Client: The target is an HTH cro/C1-type domain-containing protein from Pseudomonadota.

Target sequence: MNFILLDDTDVSQAYATYLRELRQRAKLSRAALAERSCVPAATIKKFELTGQISFRQLLLLWQTLDSLDRLYQLTQSNNARITTPSSIDEVLKDEF

Starting antibody Fv, numbered sequentially along each chain: VH: QVQLVQSGAEVKKPGASVKVSCKGSGYTFADYWIHWVRQAPGQRLEWIGEINPQNGNAYYNQKFKGRVTLTVDISASTAYMELSSLRSEDTAVYYCARPLGKPGAQGDFDVWGQGTLVTVSS VL: DVVMTQSPLSLPVTPGEPASISCRSSQSLLDDDGKTYLNWYLQKPGQSPQLLIYGVSDRASGVPDRFSGSGSGTDFTLKISRVEAEDVGVYYCMQSYGLPLTFGQGTKVEIK

Computed backbone of the complex, before any changes:
Amino acid sequence: MNFILLDDTDVSQAYATYLRELRQRAKLSRAALAERSCVPAATIKKFELTGQISFRQLLLLWQTLDSLDRLYQLTQSNNARITTPSSIDEVLKDEF
Amino acid sequence: QVQLVQSGAEVKKPGASVKVSCKGSGYTFADYWIHWVRQAPGQRLEWIGEINPQNGNAYYNQKFKGRVTLTVDISASTAYMELSSLRSEDTAVYYCARPLGKPGAQGDFDVWGQGTLVTVSS
Amino acid sequence: DVVMTQSPLSLPVTPGEPASISCRSSQSLLDDDGKTYLNWYLQKPGQSPQLLIYGVSDRASGVPDRFSGSGSGTDFTLKISRVEAEDVGVYYCMQSYGLPLTFGQGTKVEIK
């Protein structure tokens, strides 16, 4: 069994590779993607080469090439509530 | 088979509006952008705009200065182009087209509708 | 807007002979990633346009290998090695480098 510990650089490069592949499959120039996403072509080039981009600009590229629903669903984890109190009410009931 | 089928010919007066439909079949409609291109009699092809069916975002040729509106109905697998404030020079065949790849956003249109003649006359 | 200029605008040919169509763009269609966004279409009489070539030189599905595209930057060429009667129509180059997408004037190929 092999475990790979990912850091922020690893994930940033993976996202850059993913979106570059989507752009290339769509046969969009960086200029054409810039016009559609409102992210400057130089920023797209820097991102594709280095993985460095602001979060807002990543979302703008993502919504142009893919669906934001997938990223949104990451914040909607069904498991986030299993191990915590269902409300502050539960915690406060015991001690106020 | 992959195809795009457009609504029938229209005759309009100057100042009116026209709405042309484009129904896709034989493929996953939401995976491909729909482009609109027109051709006046004896003239070159002219790109009007494009729409991403997944999010409804549309991008337009500025020459139409807000006279064009592109929309989609995913449940009907249909794209629409509405052109308002019609002028005689808007007389043309209007095509919808789909690019090769997905997400299909560029101008390598391998599937075209049959065209819709819009005639604007007083 | 990127202006696309074709020559010749009319090209009478004899079947079996080669044909060559030139297309020039008002700016480079080459992106930093080494890809060039130039496409060719054929519109046969009374028909919708059909894609022949994309990415300068890639033939669309079902397009015979007598069609070839070449060029770089701002200068592009479509060649037909041996024209057949079914090749008549108007040929358009088109750029997809940036918005708006723009077409050339067209080159009418007809049998002489």

Consultant: All structures and outcomes here are computed predictions, not laboratory measurements.

Client: What does VH Q54A/P103S do?

Consultant: VH Q54 grazes target S67, and VH P103 brushes target L22, A26 and L65. The variant ranks about level, so the start remains the incumbent. The alanine makes no lasting contact and the serine only skims target R25 and A26, suggesting little is at stake.

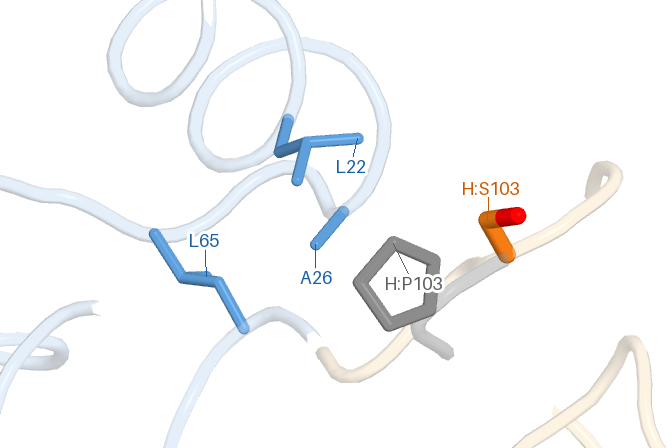
VH P103S near target L22, A26 and L65, with the old side chain gray, the new one orange and target residues blue. Throughout, dashed lines are the polar contacts of just the one model drawn; a bond that most other predictions lack is treated as absent in the text.

Client: And VH L100I with VL Y37R?

Consultant: VH L100 grazes target K27; VL Y37 lies against target K27, L28 and S29, hydrogen-bonding to L28's backbone. Predicted binding is essentially unchanged, and the incumbent stays. The isoleucine still grazes K27, while the arginine bonds to K27's backbone. Gains and losses elsewhere may cancel.

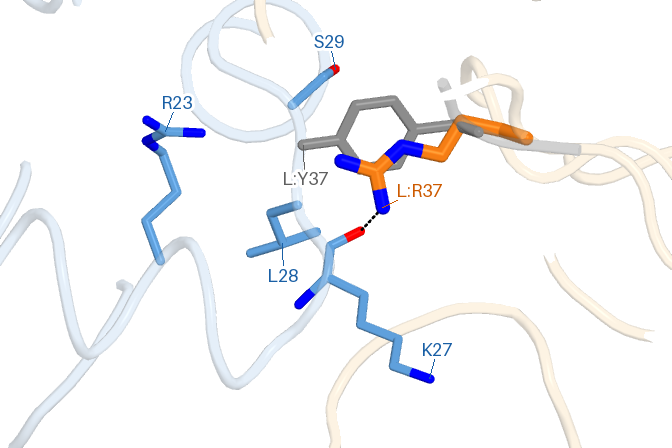
VL Y37R beside target R23, K27, L28 and S29.

Client: What about VL D31F/D32G?

Consultant: These aspartates form salt bridges with target R23 and K45 respectively, and VL D31 also bonds to target R30's backbone. The variant ranks far worse. No reliable pose emerges, possibly because this basic patch loses two acidic partners.

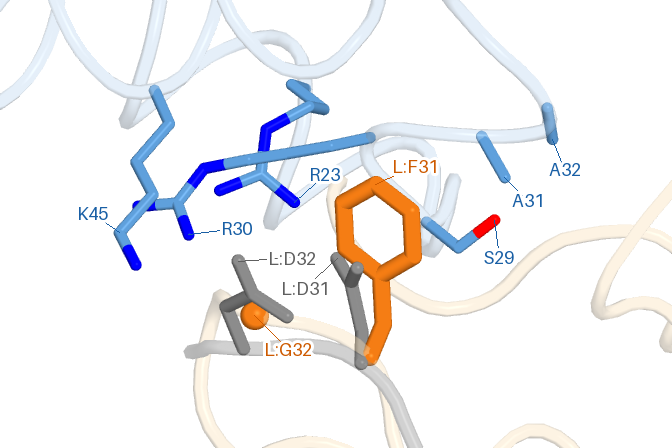
VL D31F/D32G, overlaid on the incumbent's pose, near target R23, R30 and K45.

Client: How does VH W33L with VL D32W fare?

Consultant: VH W33 rests on target R36, and VL D32 pairs with target K45. The replacements are predicted to destabilize the complex greatly. The pose is uncertain; losing the broad ring against arginine, the negative charge, or both could be responsible.

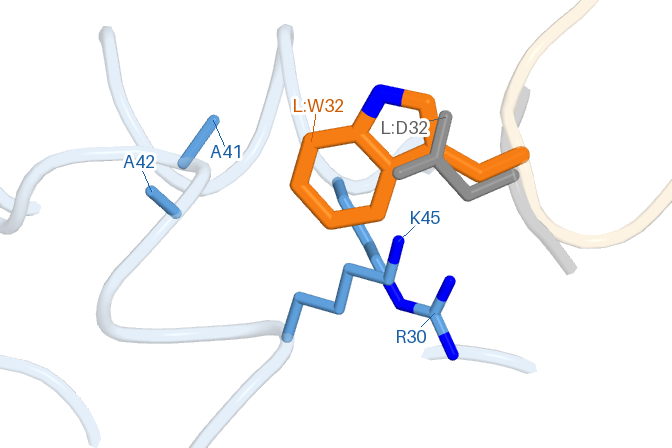
VL D32W near target R30, A41 and K45.

Client: What happens with VH H35R/Q106S?

Consultant: VH H35 has no steady contact, while VH Q106 leans on target K27 and L28. This variant ranks better and becomes the incumbent. The arginine grazes target A26 and K27, and the serine sits clear. The pose shifts, bringing VH W33 onto target L28 and giving VH N55 hydrogen bonds to the target backbone at T64 and D66. That reseating may outweigh the salt bridges lost by VL D31 and D32.

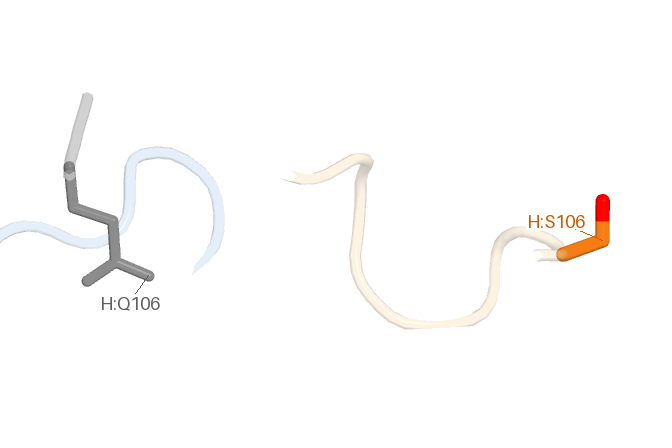
VH Q106S, with the old binder overlaid on the new pose and no target residue near enough to draw.

Client: And VH W33S with VL Y37F?

Consultant: VH W33 now touches target A26, L28, R36 and T64; VL Y37 hydrogen-bonds to target R23 and L28's backbone. The modelled interface deteriorates. Serine loses tryptophan's contacts, while phenylalanine keeps its packing but lacks the bonding hydroxyl. Either loss could matter.

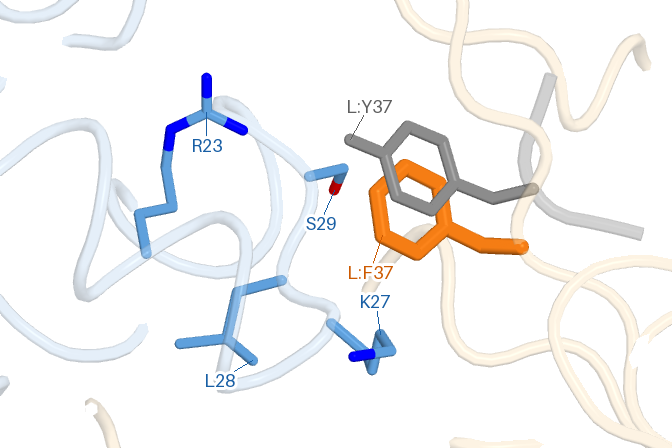
VL Y37F beside target R23, K27, L28 and S29.

Client: What of VL D32I/G98A?

Consultant: VL D32 now forms a salt bridge with target R30 and touches K45, while VL G98 grazes target E35. The pair is predicted to diminish binding sharply. No dependable pose results, though a hydrophobic isoleucine plausibly suits those basic neighbours poorly.

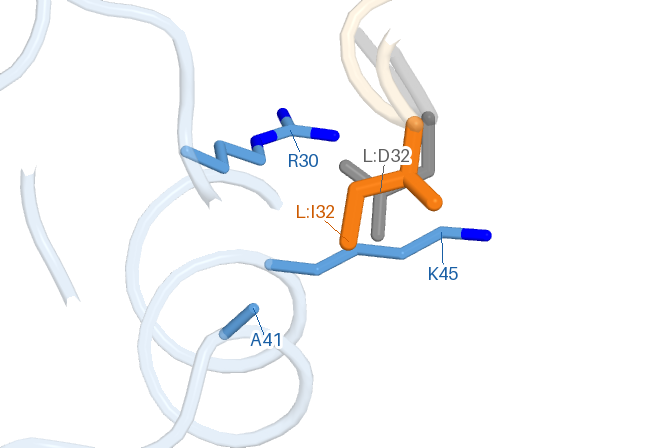
VL D32I near target R30, A41 and K45.

Client: How about VH N55Y with VL G98Y?

Consultant: VH N55 bonds to the target backbone at Q63, T64 and D66, and VL G98 skims target E35. The variant ranks far worse. Its placement is uncertain, but tyrosine probably cannot reproduce the compact amide's bonds, and either ring might crowd the interface.

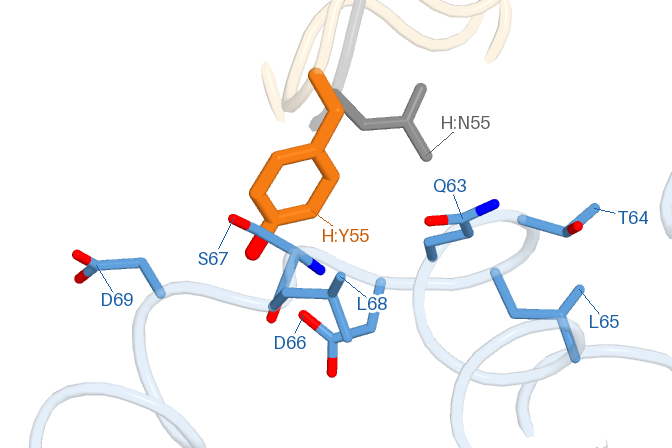
VH N55Y, overlaid on the incumbent's pose, near target Q63, T64 and D66.

Client: And VH Y59D with VL D33Q?

Consultant: VH Y59 lies against target R36, and VL D33 forms a salt bridge with target R23. The modelled interface deteriorates badly, leaving no trustworthy pose. Likely costs are the lost ring against one arginine and the lost charge against the other.

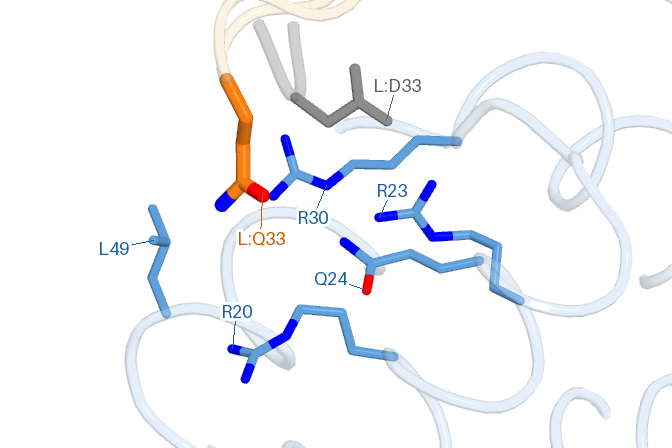
VL D33Q near target R20, R23 and R30.

Client: What does VH P103Q with VL G98N give?

Consultant: VH P103 has no lasting contact here, and VL G98 only brushes target E35. The variant ranks worse. Its pose is unreliable, so contacts cannot explain this; replacing proline and glycine may alter the loops' shapes.

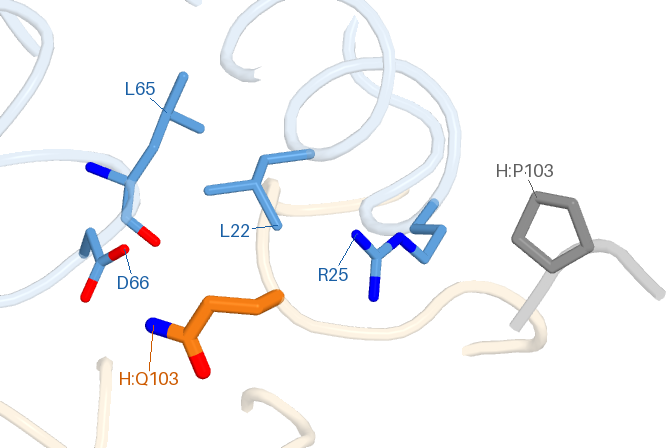
VH P103Q, overlaid on the incumbent's pose, near target L22, R25 and L65.

Client: How does VH Q54Y with VL Y97R compare?

Consultant: VH Q54 touches target D66; VL Y97 rests on target A31 and bonds through its backbone to target S29. The pair is predicted to boost binding and is carried forward. The new tyrosine spreads across target D66, S67 and R70, while the arginine keeps its predecessor's contacts and adds a backbone-to-backbone bond with target A32. Either the broader packing or the extra bond could account for the gain.

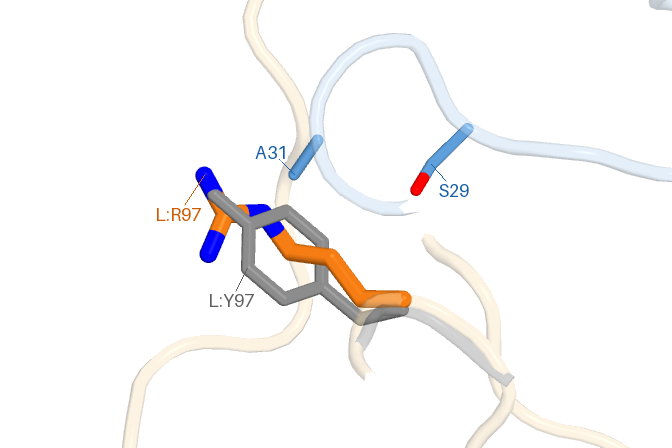
VL Y97R beside target S29 and A31.

Client: What about VH P103Y with VL D33E?

Consultant: VH P103 grazes target K27, while VL D33 pairs with target R23 and touches R30. This is predicted to destabilize the complex severely. The tyrosine skims target L65; the longer glutamate bridges to target R20, R23 and R30 but approaches the like-charged E48. The pose shifts, and VH N52 and Y54 lose contacts. Repulsion and displacement may outweigh the added salt bridges.

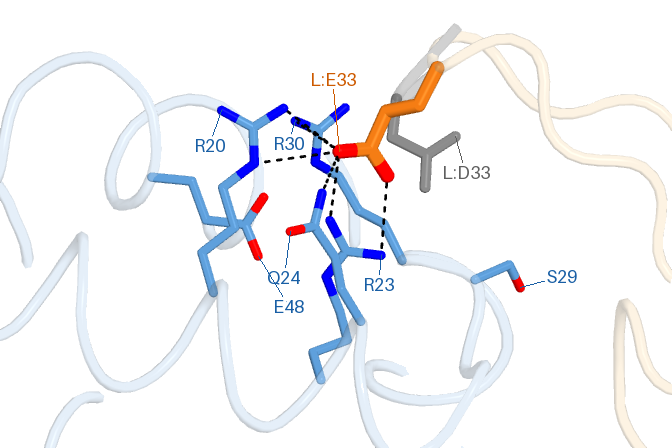
VL D33E among target R20, R23, R30 and E48.

Client: And VH K102H with VL R97V?

Consultant: VH K102 brushes target R25 and K27; VL R97 engages target S29, A31 and A32. The variant ranks worse. Histidine gains a hydrogen bond to R25, but valine retains only the backbone bond to S29, perhaps being too short and branched to settle against A31.

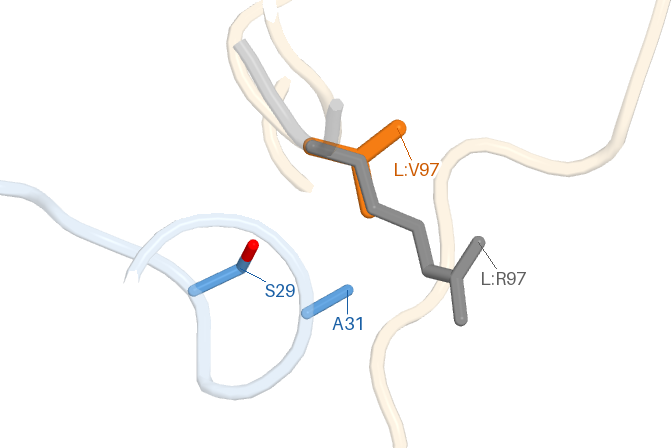
VL R97V beside target S29 and A31.

Client: What comes of VH R35H/P103Y?

Consultant: VH R35 currently has no steady contact, and VH P103 grazes target K27. The ranking hardly moves, so the incumbent stays. Histidine also sits clear, while tyrosine meets target L22. Its tolerance here suggests that VL D33E drove the loss when paired with VH P103Y.

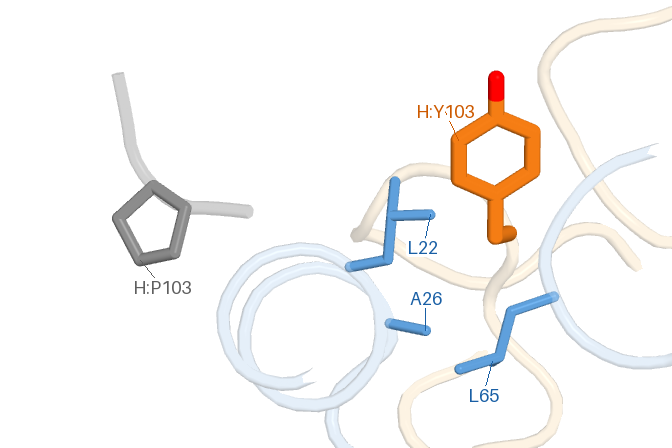
VH P103Y near target L22, A26 and L65, with the old binder overlaid on the new pose.

Client: How about VL D32W/Y37L?

Consultant: VL D32 pairs with target R30, and VL Y37 covers target L28 and S29. The replacements are predicted to diminish binding greatly. Tryptophan lies against target R30 and K45 without a salt bridge, and leucine reaches only S29. Bulk apparently cannot make up for the lost charge and coverage.

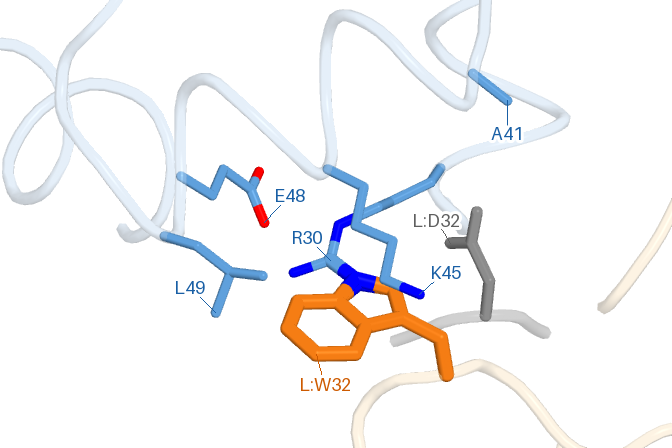
VL D32W near target R30, K45 and E48.

Client: And VH N57L with VL Y37T?

Consultant: VH N57 bonds to target Q63's backbone, while VL Y37 rests on target L28 and S29. The modelled interface deteriorates sharply. Leucine touches Q63 without that bond, threonine loses contact, and VL D31 and D32 also give up interactions. Both sides of the interface probably loosen.

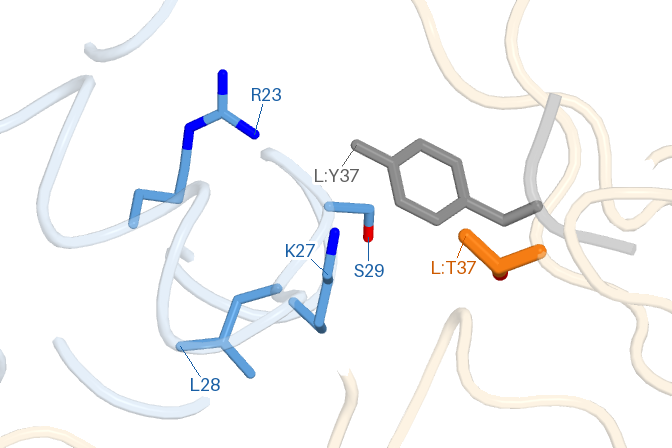
VL Y37T near target K27, L28 and S29.

Client: What does VH S106A with VL G98S do?

Consultant: VH S106 has no lasting contact, and VL G98 grazes target E35. The pair is predicted to stabilize the complex and becomes the incumbent. Alanine stays clear and serine still only grazes E35, so the contacts do not explain the gain.

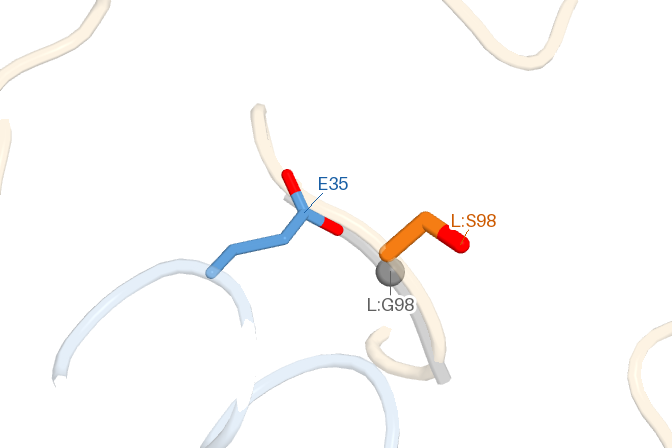
VL G98S beside target E35.

Client: Which design is best overall?

Consultant: That one, carrying VH H35R/Q54Y/Q106A and VL Y97R/G98S. It ranks far better than the start, with a confidently predicted interface.

Its sequence: VH: QVQLVQSGAEVKKPGASVKVSCKGSGYTFADYWIRWVRQAPGQRLEWIGEINPYNGNAYYNQKFKGRVTLTVDISASTAYMELSSLRSEDTAVYYCARPLGKPGAAGDFDVWGQGTLVTVSS VL: DVVMTQSPLSLPVTPGEPASISCRSSQSLLDDDGKTYLNWYLQKPGQSPQLLIYGVSDRASGVPDRFSGSGSGTDFTLKISRVEAEDVGVYYCMQSRSLPLTFGQGTKVEIK

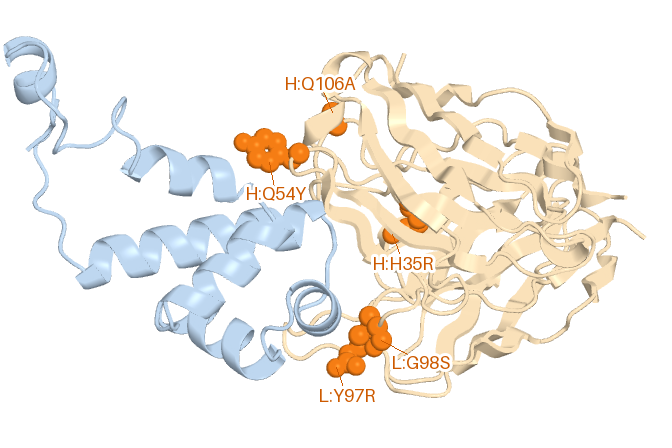
The whole final complex, target pale blue and binder pale orange, with side chains that differ from the start as orange spheres.

Client: What does this target want from a binder?

Consultant: The predictions favor short acidic side chains at VL D31, D32 and D33, facing the basic patch around target R23 and R30. Nearby, they favor reach: tyrosine or arginine at VL 37, by target K27 to S29, and a long residue such as VL R97 over target A31.

Target R36 is held by a salt bridge from VH E50 and packing from VH W33, VH Y59 and VL L99. The target backbone from Q63 to D66 suits the small amides of VH N52, N55 and N57, with an aromatic VH Y54 alongside. Small residues at VH 106 and VL 98 accompany the best ranking, for unclear reasons.

The predictions disfavor removing or lengthening those aspartates, shrinking VH W33, VH Y59, VL Y37 or VL R97, and trading the backbone-binding asparagines for hydrophobic side chains. Because every variant pairs two replacements, these single-position preferences remain inferences.